Tuning a nanobody against a DUF5348 domain-containing protein

The target is a DUF5348 domain-containing protein from Pseudomonadota, or possibly one domain of it. The site in question spans strands, short helical stretches and neighboring loops.

Target sequence: MKYKDGTDIAPGDILSIDGVYRGKVIASMDTGRYLPGEESWSYLLHSIMVDTDFAGLVYYTHDACDELELLRRP

Starting nanobody (VHH): EVQLVESGGGLVQPGRSLTLSCAASGFTDDDLWEGWYRQAPGKQRELVAAIVNERLVYADSVKGRFTISRDNAKNSIYLQMNSLRPEDTALYYCARDRERPSYTQLVWGQGTQVTVSS

The predicted pose of the binder on its target:
Amino acid sequence: MKYKDGTDIAPGDILSIDGVYRGKVIASMDTGRYLPGEESWSYLLHSIMVDTDFAGLVYYTHDACDELELLRRP
Amino acid sequence: EVQLVESGGGLVQPGRSLTLSCAASGFTDDDLWEGWYRQAPGKQRELVAAIVNERLVYADSVKGRFTISRDNAKNSIYLQMNSLRPEDTALYYCARDRERPSYTQLVWGQGTQVTVSS
Repeated sequence: MKYKDGTDIAPGDILSIDGVYRGKVIASMDTGRYLPGEESWSYLLHSIMVDTDFAGLVYYTHDACDELELLRRP
Repeated sequence: EVQLVESGGGLVQPGRSLTLSCAASGFTDDDLWEGWYRQAPGKQRELVAAIVNERLVYADSVKGRFTISRDNAKNSIYLQMNSLRPEDTALYYCARDRERPSYTQLVWGQGTQVTVSS
């Protein structure tokens, strides 16, 4: 999965969601990259897992990428 | 509204068996994936077993000992745990997806404690 500018979404990214919410990417199954200790999400095979301020852990698909905006990459 | 309720945890001796149950209620969508996770004190949460589009997934540490199953008529999943070891001691959670308009929420139960000790 990618942001609008073509950059891959990566673990550790701090996101704006719908312009009003915040989240932190914990797993990117598409690229096989995970925050330490989050590797067990790999069984989902696709998309990303995000820890959000509005609903805890959520799973985003390609259809939802437009709602996600990179705020900061540590 | 939506709820997952685990049961079946307890204190057991090594080598014994337990069956965990997770009853789902209030969901109006078809699920794509559901499973069991565990978290021991001082450790990160880890996958134990999952059902993903009819595919069964097990952590290497539990293969051959644990079996996940689903009863669609009861909206429930189960974890049969055989040959329990002290290292299986953890808080066990069930989880299920819940489809929302623009994302899929991961819904968790409260957890049920499994303690394996002599």

On the target, the site includes the strand residues M49 and L57 through Y60, the helical residues S40, W41, A64 and E67, and loop residues such as E38, Y43, L44, F54 and A55. Numbering runs sequentially along each chain, without an antibody scheme. All structures here are computed, and every effect on binding is estimated from those models rather than measured. Each step mutates the parent sequence, meaning the best design so far, and is compared with it.

1. With T104→I/L106→M in CDR3, predicted affinity rises. The starting nanobody cannot be placed reliably on the target, whereas this variant forms backbone hydrogen bonds from I104 to target Y59 and from M106 to target L57. I104 also rests against Y59 of the target, and M106 lies among target W41, M49 and L57. Strand-like pairing backed by hydrophobic side chains plausibly anchors the loop, though neither mutation is tested alone. Both are carried forward.

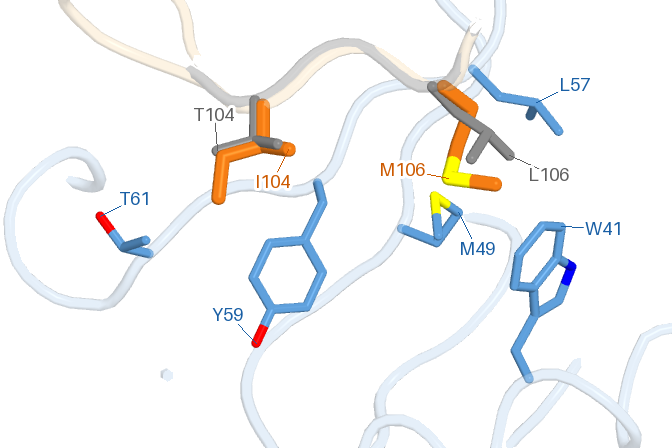
T104→I/L106→M near target W41, M49, L57 and Y59, with old side chains gray, new ones orange and target residues blue. Each close-up shows one of several predicted models, with close polar atoms joined by dashes; some don't hold up in repeat predictions, and the text doesn't count them.

2. E99→D/Y103→F, also in CDR3, is predicted to be strongly deleterious. In the parent sequence, E99 has no lasting contact with the target, while Y103 sits against target F54, V58 and Y60. The variant has no dependable binding mode. Removing a methylene and a hydroxyl is a modest chemical change, and the old contacts do not explain so large an effect.

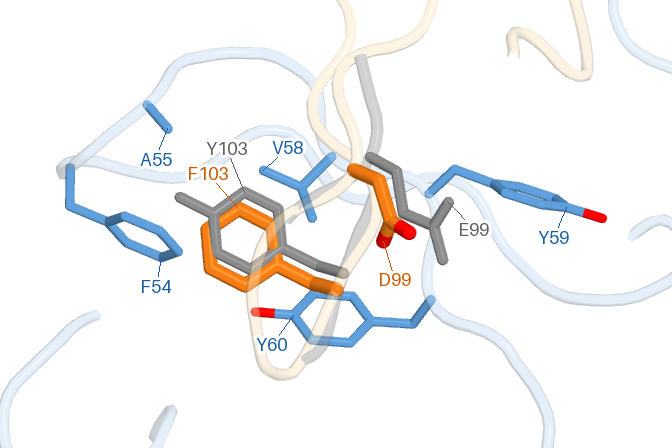
E99→D/Y103→F, shown with target F54, V58 and Y60.

3. For W33→M/Y103→I, the predicted effect is strongly negative. W33 in CDR1 normally leans on target L44 and Y59, and Y103 covers target F54, V58 and Y60. With both rings replaced, the model no longer settles on a convincing complex, perhaps because two areas of packing shrink at once.

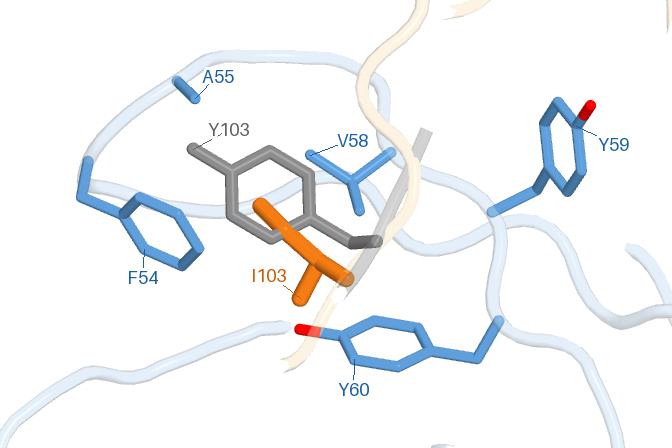
Y103→I beside target F54, V58 and Y60.

4. S102→G/I104→V in CDR3 is computed to be unfavorable. S102 only grazes target Y60, A64 and E67, and glycine grazes just the first two. V104 keeps the backbone bond and packing with target Y59. Elsewhere, W33 shifts from target Y59 to Y43, D97 and M106 gain contacts with target Y59, and framework Q44 loses its bond to the backbone of target P36. These mixed changes offer no clear cause.

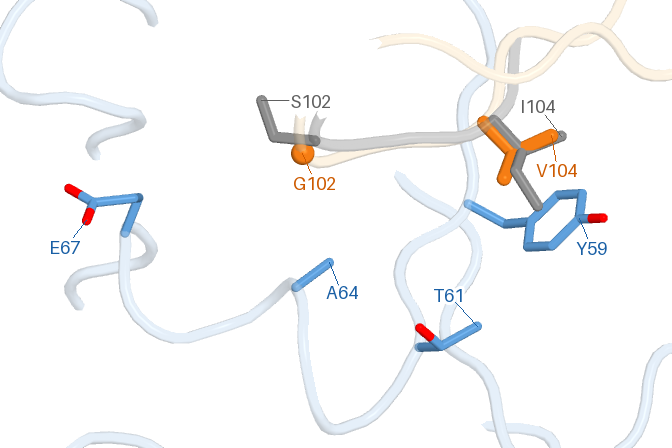
S102→G/I104→V with target Y59, A64 and E67.

5. V52→K/R55→E in CDR2 makes predicted affinity rise sharply. V52 had packed against target Y43 and R55 had bonded to that residue's backbone, yet neither replacement contacts the target consistently. The gains lie elsewhere: D97 bonds to target Y59, Q44 trades target P36 for E38, and W33 moves from target Y59 to Y43. M106 gives up its packing on target L57 but keeps the backbone bond. The altered CDR2 may let the nanobody seat better, although some of these shifts also occur in step 4 without benefit. Both mutations join the parent sequence.

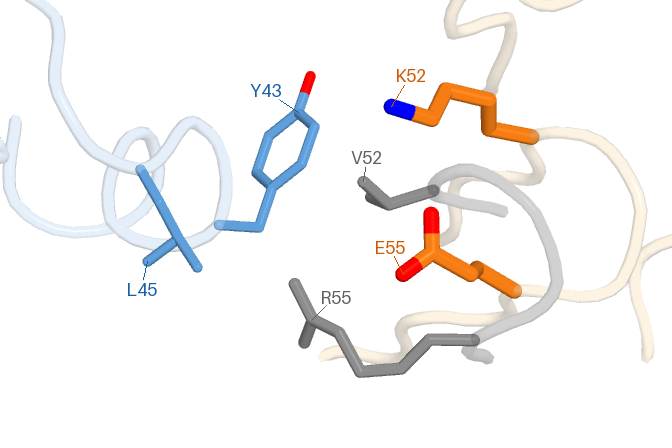
V52→K/R55→E near target Y43 and L45.

6. Predicted affinity falls steeply with Y103→I/I104→S. I103 still meets target F54, V58 and Y60, and S104 retains the contacts with target Y59, but M106 leaves target M49 and Q44 loses its bond to target E38. The smaller side chains probably bury less surface against the same neighbors, and new contacts from binder L47 and Q105 do not compensate.

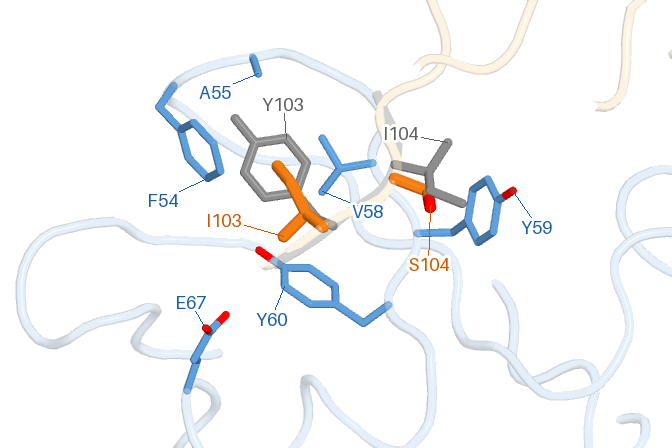
Y103→I/I104→S alongside target F54, V58, Y59 and Y60.

7. S102→T/I104→F is predicted to be neutral. Threonine preserves the hydroxyl and the hydrogen bond to target E67, adding some packing there. F104 holds target Y59 much as isoleucine does, which makes sense for a hydrogen bond formed by the backbone. The parent sequence stays as it is.

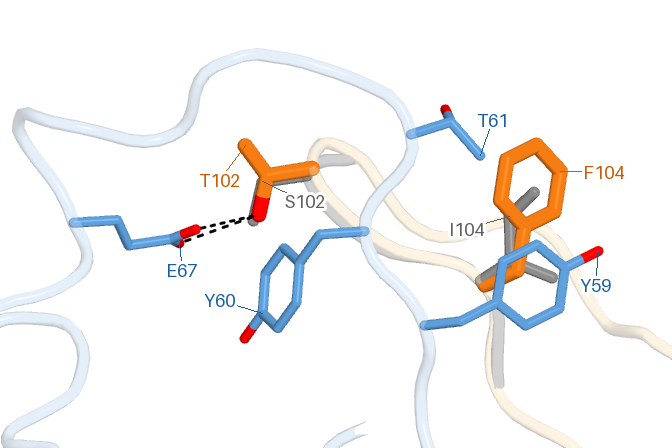
S102→T/I104→F with target Y59, Y60 and E67.

8. S102→G/I104→V, now made on the parent sequence carrying K52 and E55, leaves predicted affinity essentially unchanged. G102 gives up the hydrogen bond to target E67 and merely brushes target Y60 and A64, while V104 maintains both contacts with target Y59. The bond from S102 therefore looks dispensable here. The pair is not kept, but comparison with step 4 shows that the same mutations can fare differently on different backgrounds.

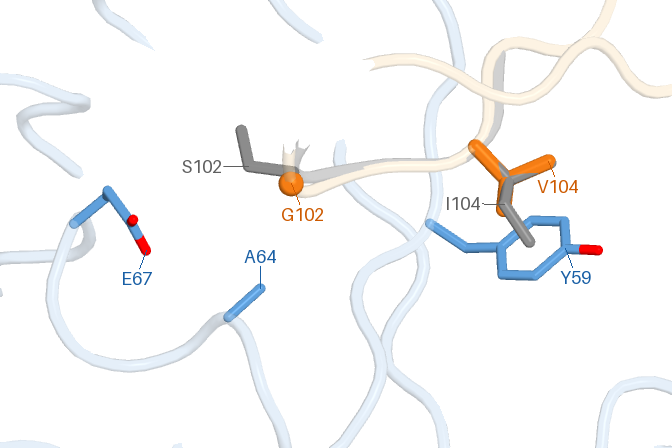
S102→G/I104→V next to target Y59, A64 and E67.

9. The predicted effect of S102→Q/M106→F is negative. Q102 lies against target E67 without the hydrogen bond. F106 keeps the backbone pairing and the packing on target W41, M49 and Y59, and adds packing on target L44 and L57. Touching more residues need not mean fitting better: a rigid ring may suit this hydrophobic patch less than flexible methionine, though Q102 could also contribute.

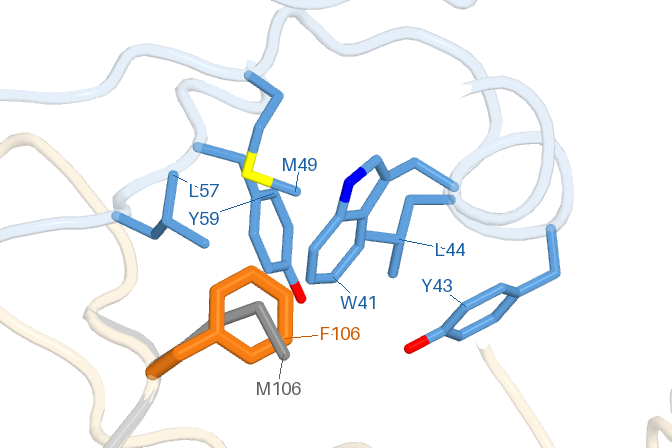
M106→F among target W41, L44, M49, L57 and Y59.

10. Y103→W/I104→W is computed to be highly unfavorable. W103 retains target F54, V58 and Y60 and reaches target A55, which binder Q105 stops touching. W104 still pairs with target Y59. So little is lost that the contacts hardly account for the result, although two adjacent indoles may be awkward to accommodate.

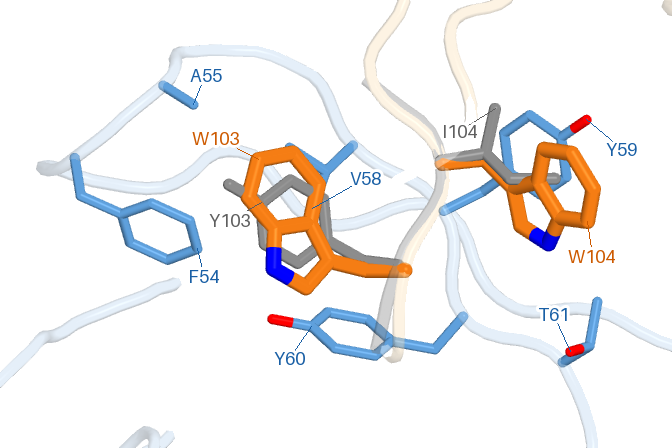
Y103→W/I104→W with target F54, A55, V58, Y59 and Y60.

11. With D97→P/Y103→N in CDR3, predicted affinity falls a long way. D97 both bonds to and packs against target Y59, whereas proline has no carboxylate to accept the bond and scarcely reaches that residue. N103 keeps target V58 and Y60 but loses F54. Either loss could matter, as could proline's restriction of the backbone, and small gains at binder Q44, Q105 and M106 do not rescue the variant.

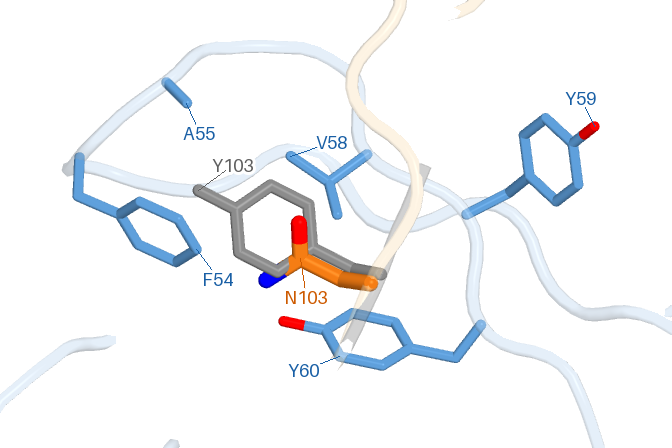
Y103→N near target F54, V58 and Y60.

12. R98→G/I104→V in CDR3 is predicted to be severely deleterious. Neither R98 nor G98 engages the target steadily, and V104 keeps its hold on target Y59. Farther away, framework Y37 stops packing on target Y43 and Q44 loses its bond to target E38. Since V104 is tolerated in step 8, suspicion falls on glycine: R98 may support the shape of the loop without being a contact residue itself.

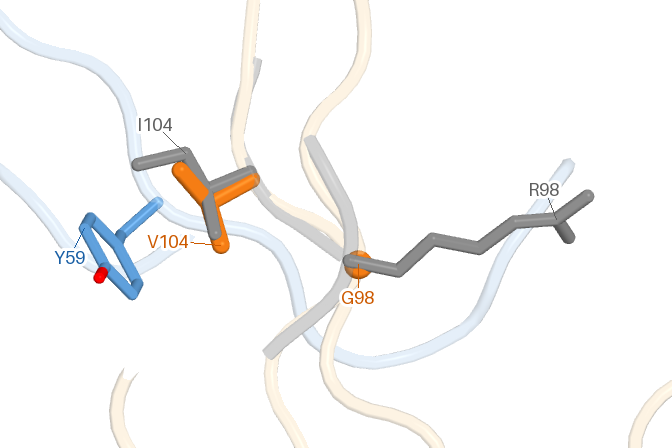
R98→G/I104→V, shown with target Y59.

13. S102→G/Y103→D has a negative predicted effect. G102 drops the hydrogen bond to target E67, and D103 touches target V58 and Y60 but no longer F54. Given the tolerance for G102 in step 8, the likelier problem is a short, charged side chain on a largely nonpolar surface.

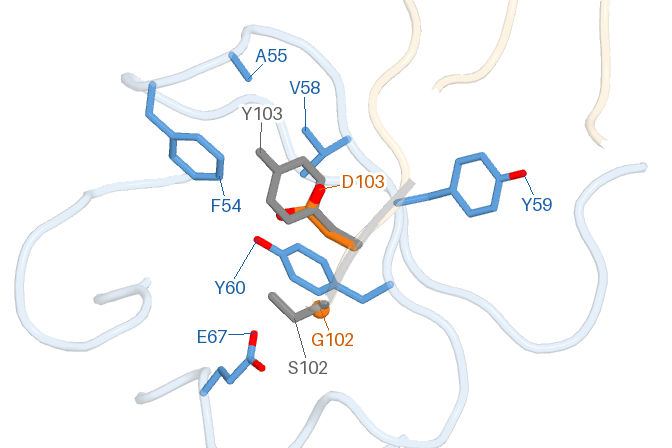
S102→G/Y103→D beside target F54, V58, Y60 and E67.

14. Predicted affinity falls sharply for W33→F/S102→G. W33 spans target Y43 and L44, but the smaller F33 only skims the latter, and G102 again loses target E67. Binder Q44, L47 and A50 also lose interactions with target E38, S40 and Y43, respectively, although K52 gains a bond to the backbone of target Y43. This suggests that the large indole helps seat that whole side of the nanobody.

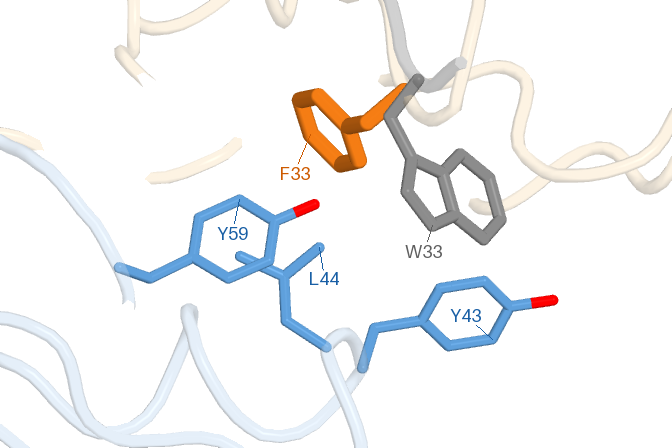
W33→F with target Y43, L44 and Y59.

15. D97→Y/S102→I is computed to be very unfavorable. Y97 abandons target Y59, instead bonding to target Y43 and resting on target L44. I102 touches target E67, but its side chain cannot bond to it. Binder Y37 loses its packing on target Y43 and Q44 its bond to target E38, so the bulky tyrosine may be making its new contacts at the expense of existing ones.

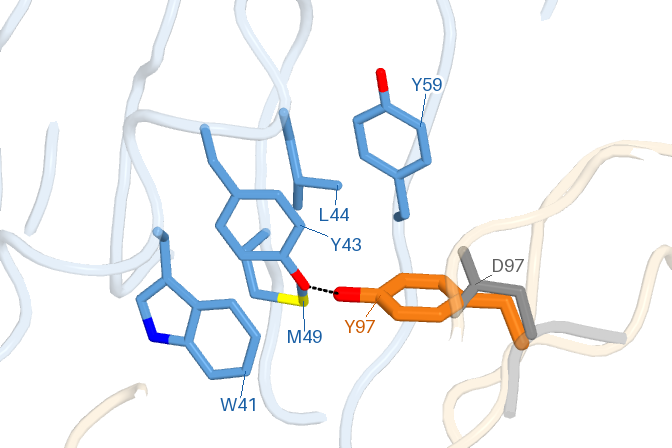
D97→Y near target Y43, L44 and Y59.

16. Y103→M/I104→W is predicted to be deleterious. M103 retains target F54, V58 and Y60, and W104 adds target T61 to its contacts with target Y59. However, Y37 stops packing on target Y43, and Q44 switches from target E38 back to P36. The penalty is smaller than in step 10, which also carries W104, so on that background methionine suits position 103 better than tryptophan, possibly through its flexibility.

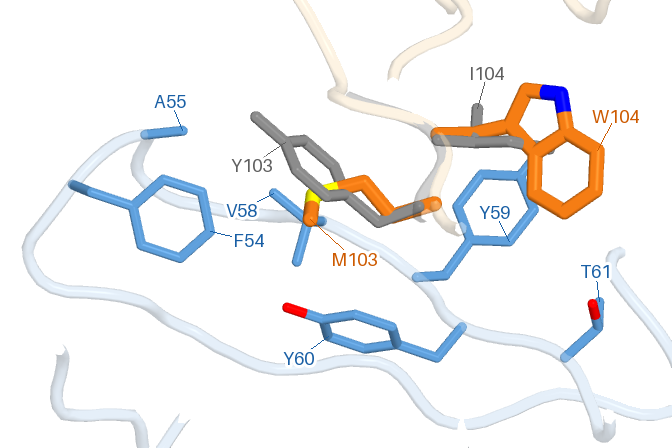
Y103→M/I104→W with target F54, V58, Y59, Y60 and T61.

17. For D97→W/Q105→M in CDR3, the predicted effect is strongly negative. In the parent sequence, D97 bonds to target Y59 and Q105 rests on target A55. The variant cannot be positioned with any certainty, so its contacts are unknown. Crowding at position 97 would agree with step 15, but a role for M105 cannot be excluded.

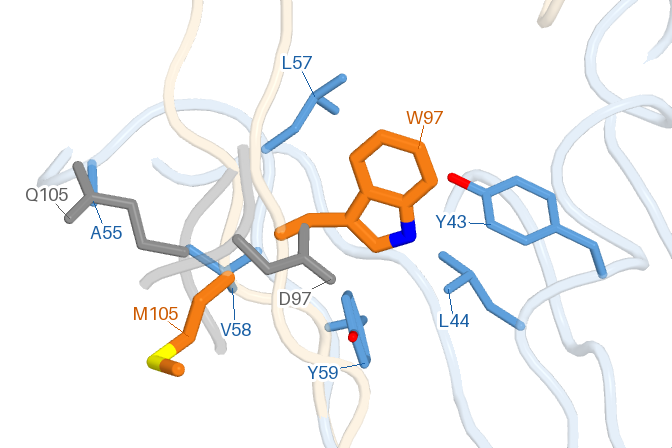
D97→W/Q105→M laid onto the pose of the parent sequence, with target Y43, L44, A55 and Y59.

The best design overall comes from step 5 and carries V52→K/R55→E/T104→I/L106→M. Its interface is modelled with confidence, and its predicted affinity is far above that of the start.

Final sequence: EVQLVESGGGLVQPGRSLTLSCAASGFTDDDLWEGWYRQAPGKQRELVAAIKNEELVYADSVKGRFTISRDNAKNSIYLQMNSLRPEDTALYYCARDRERPSYIQMVWGQGTQVTVSS

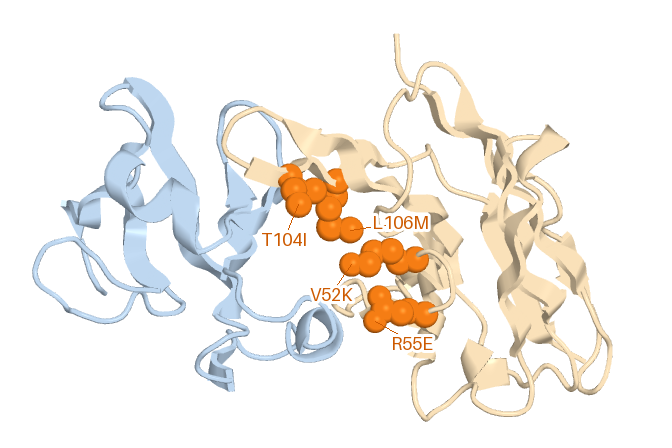
The whole final complex, with the target pale blue, the binder pale orange and the side chains that differ from the start as orange spheres.

The predictions favor a CDR3 that pairs with the target strand, through backbone bonds from position 104 to target Y59 and from 106 to target L57. They favor a hydrophobic side chain at 104, where isoleucine is retained and valine and phenylalanine appear in neutral pairs. Methionine is preferred at 106, against target W41, M49 and Y59, and tyrosine at 103, across target F54, V58 and Y60. Aspartate at 97 supplies a compact hydrogen-bond partner for target Y59. Position 102 seems best kept small, with its bond to target E67 optional.

The other part of the modelled interface centers on target Y43, surrounded by binder W33, Y37, L47, A50 and V57. Binder Y37 and W108 meet target W41, while Q44 and the backbone of L47 bond to target E38 and S40. The models favor keeping this mostly aromatic and hydrophobic face, including tryptophan at 33. They also favor K52 and E55 as a pair, and probably R98, although none of these steadily touches the target.

What the predictions suggest avoiding is replacing Y103, shrinking W33, or placing proline or a large aromatic at 97, glycine at 98, serine or tryptophan at 104, or phenylalanine at 106. Because the mutations all come in pairs, these preferences for single positions remain inferences.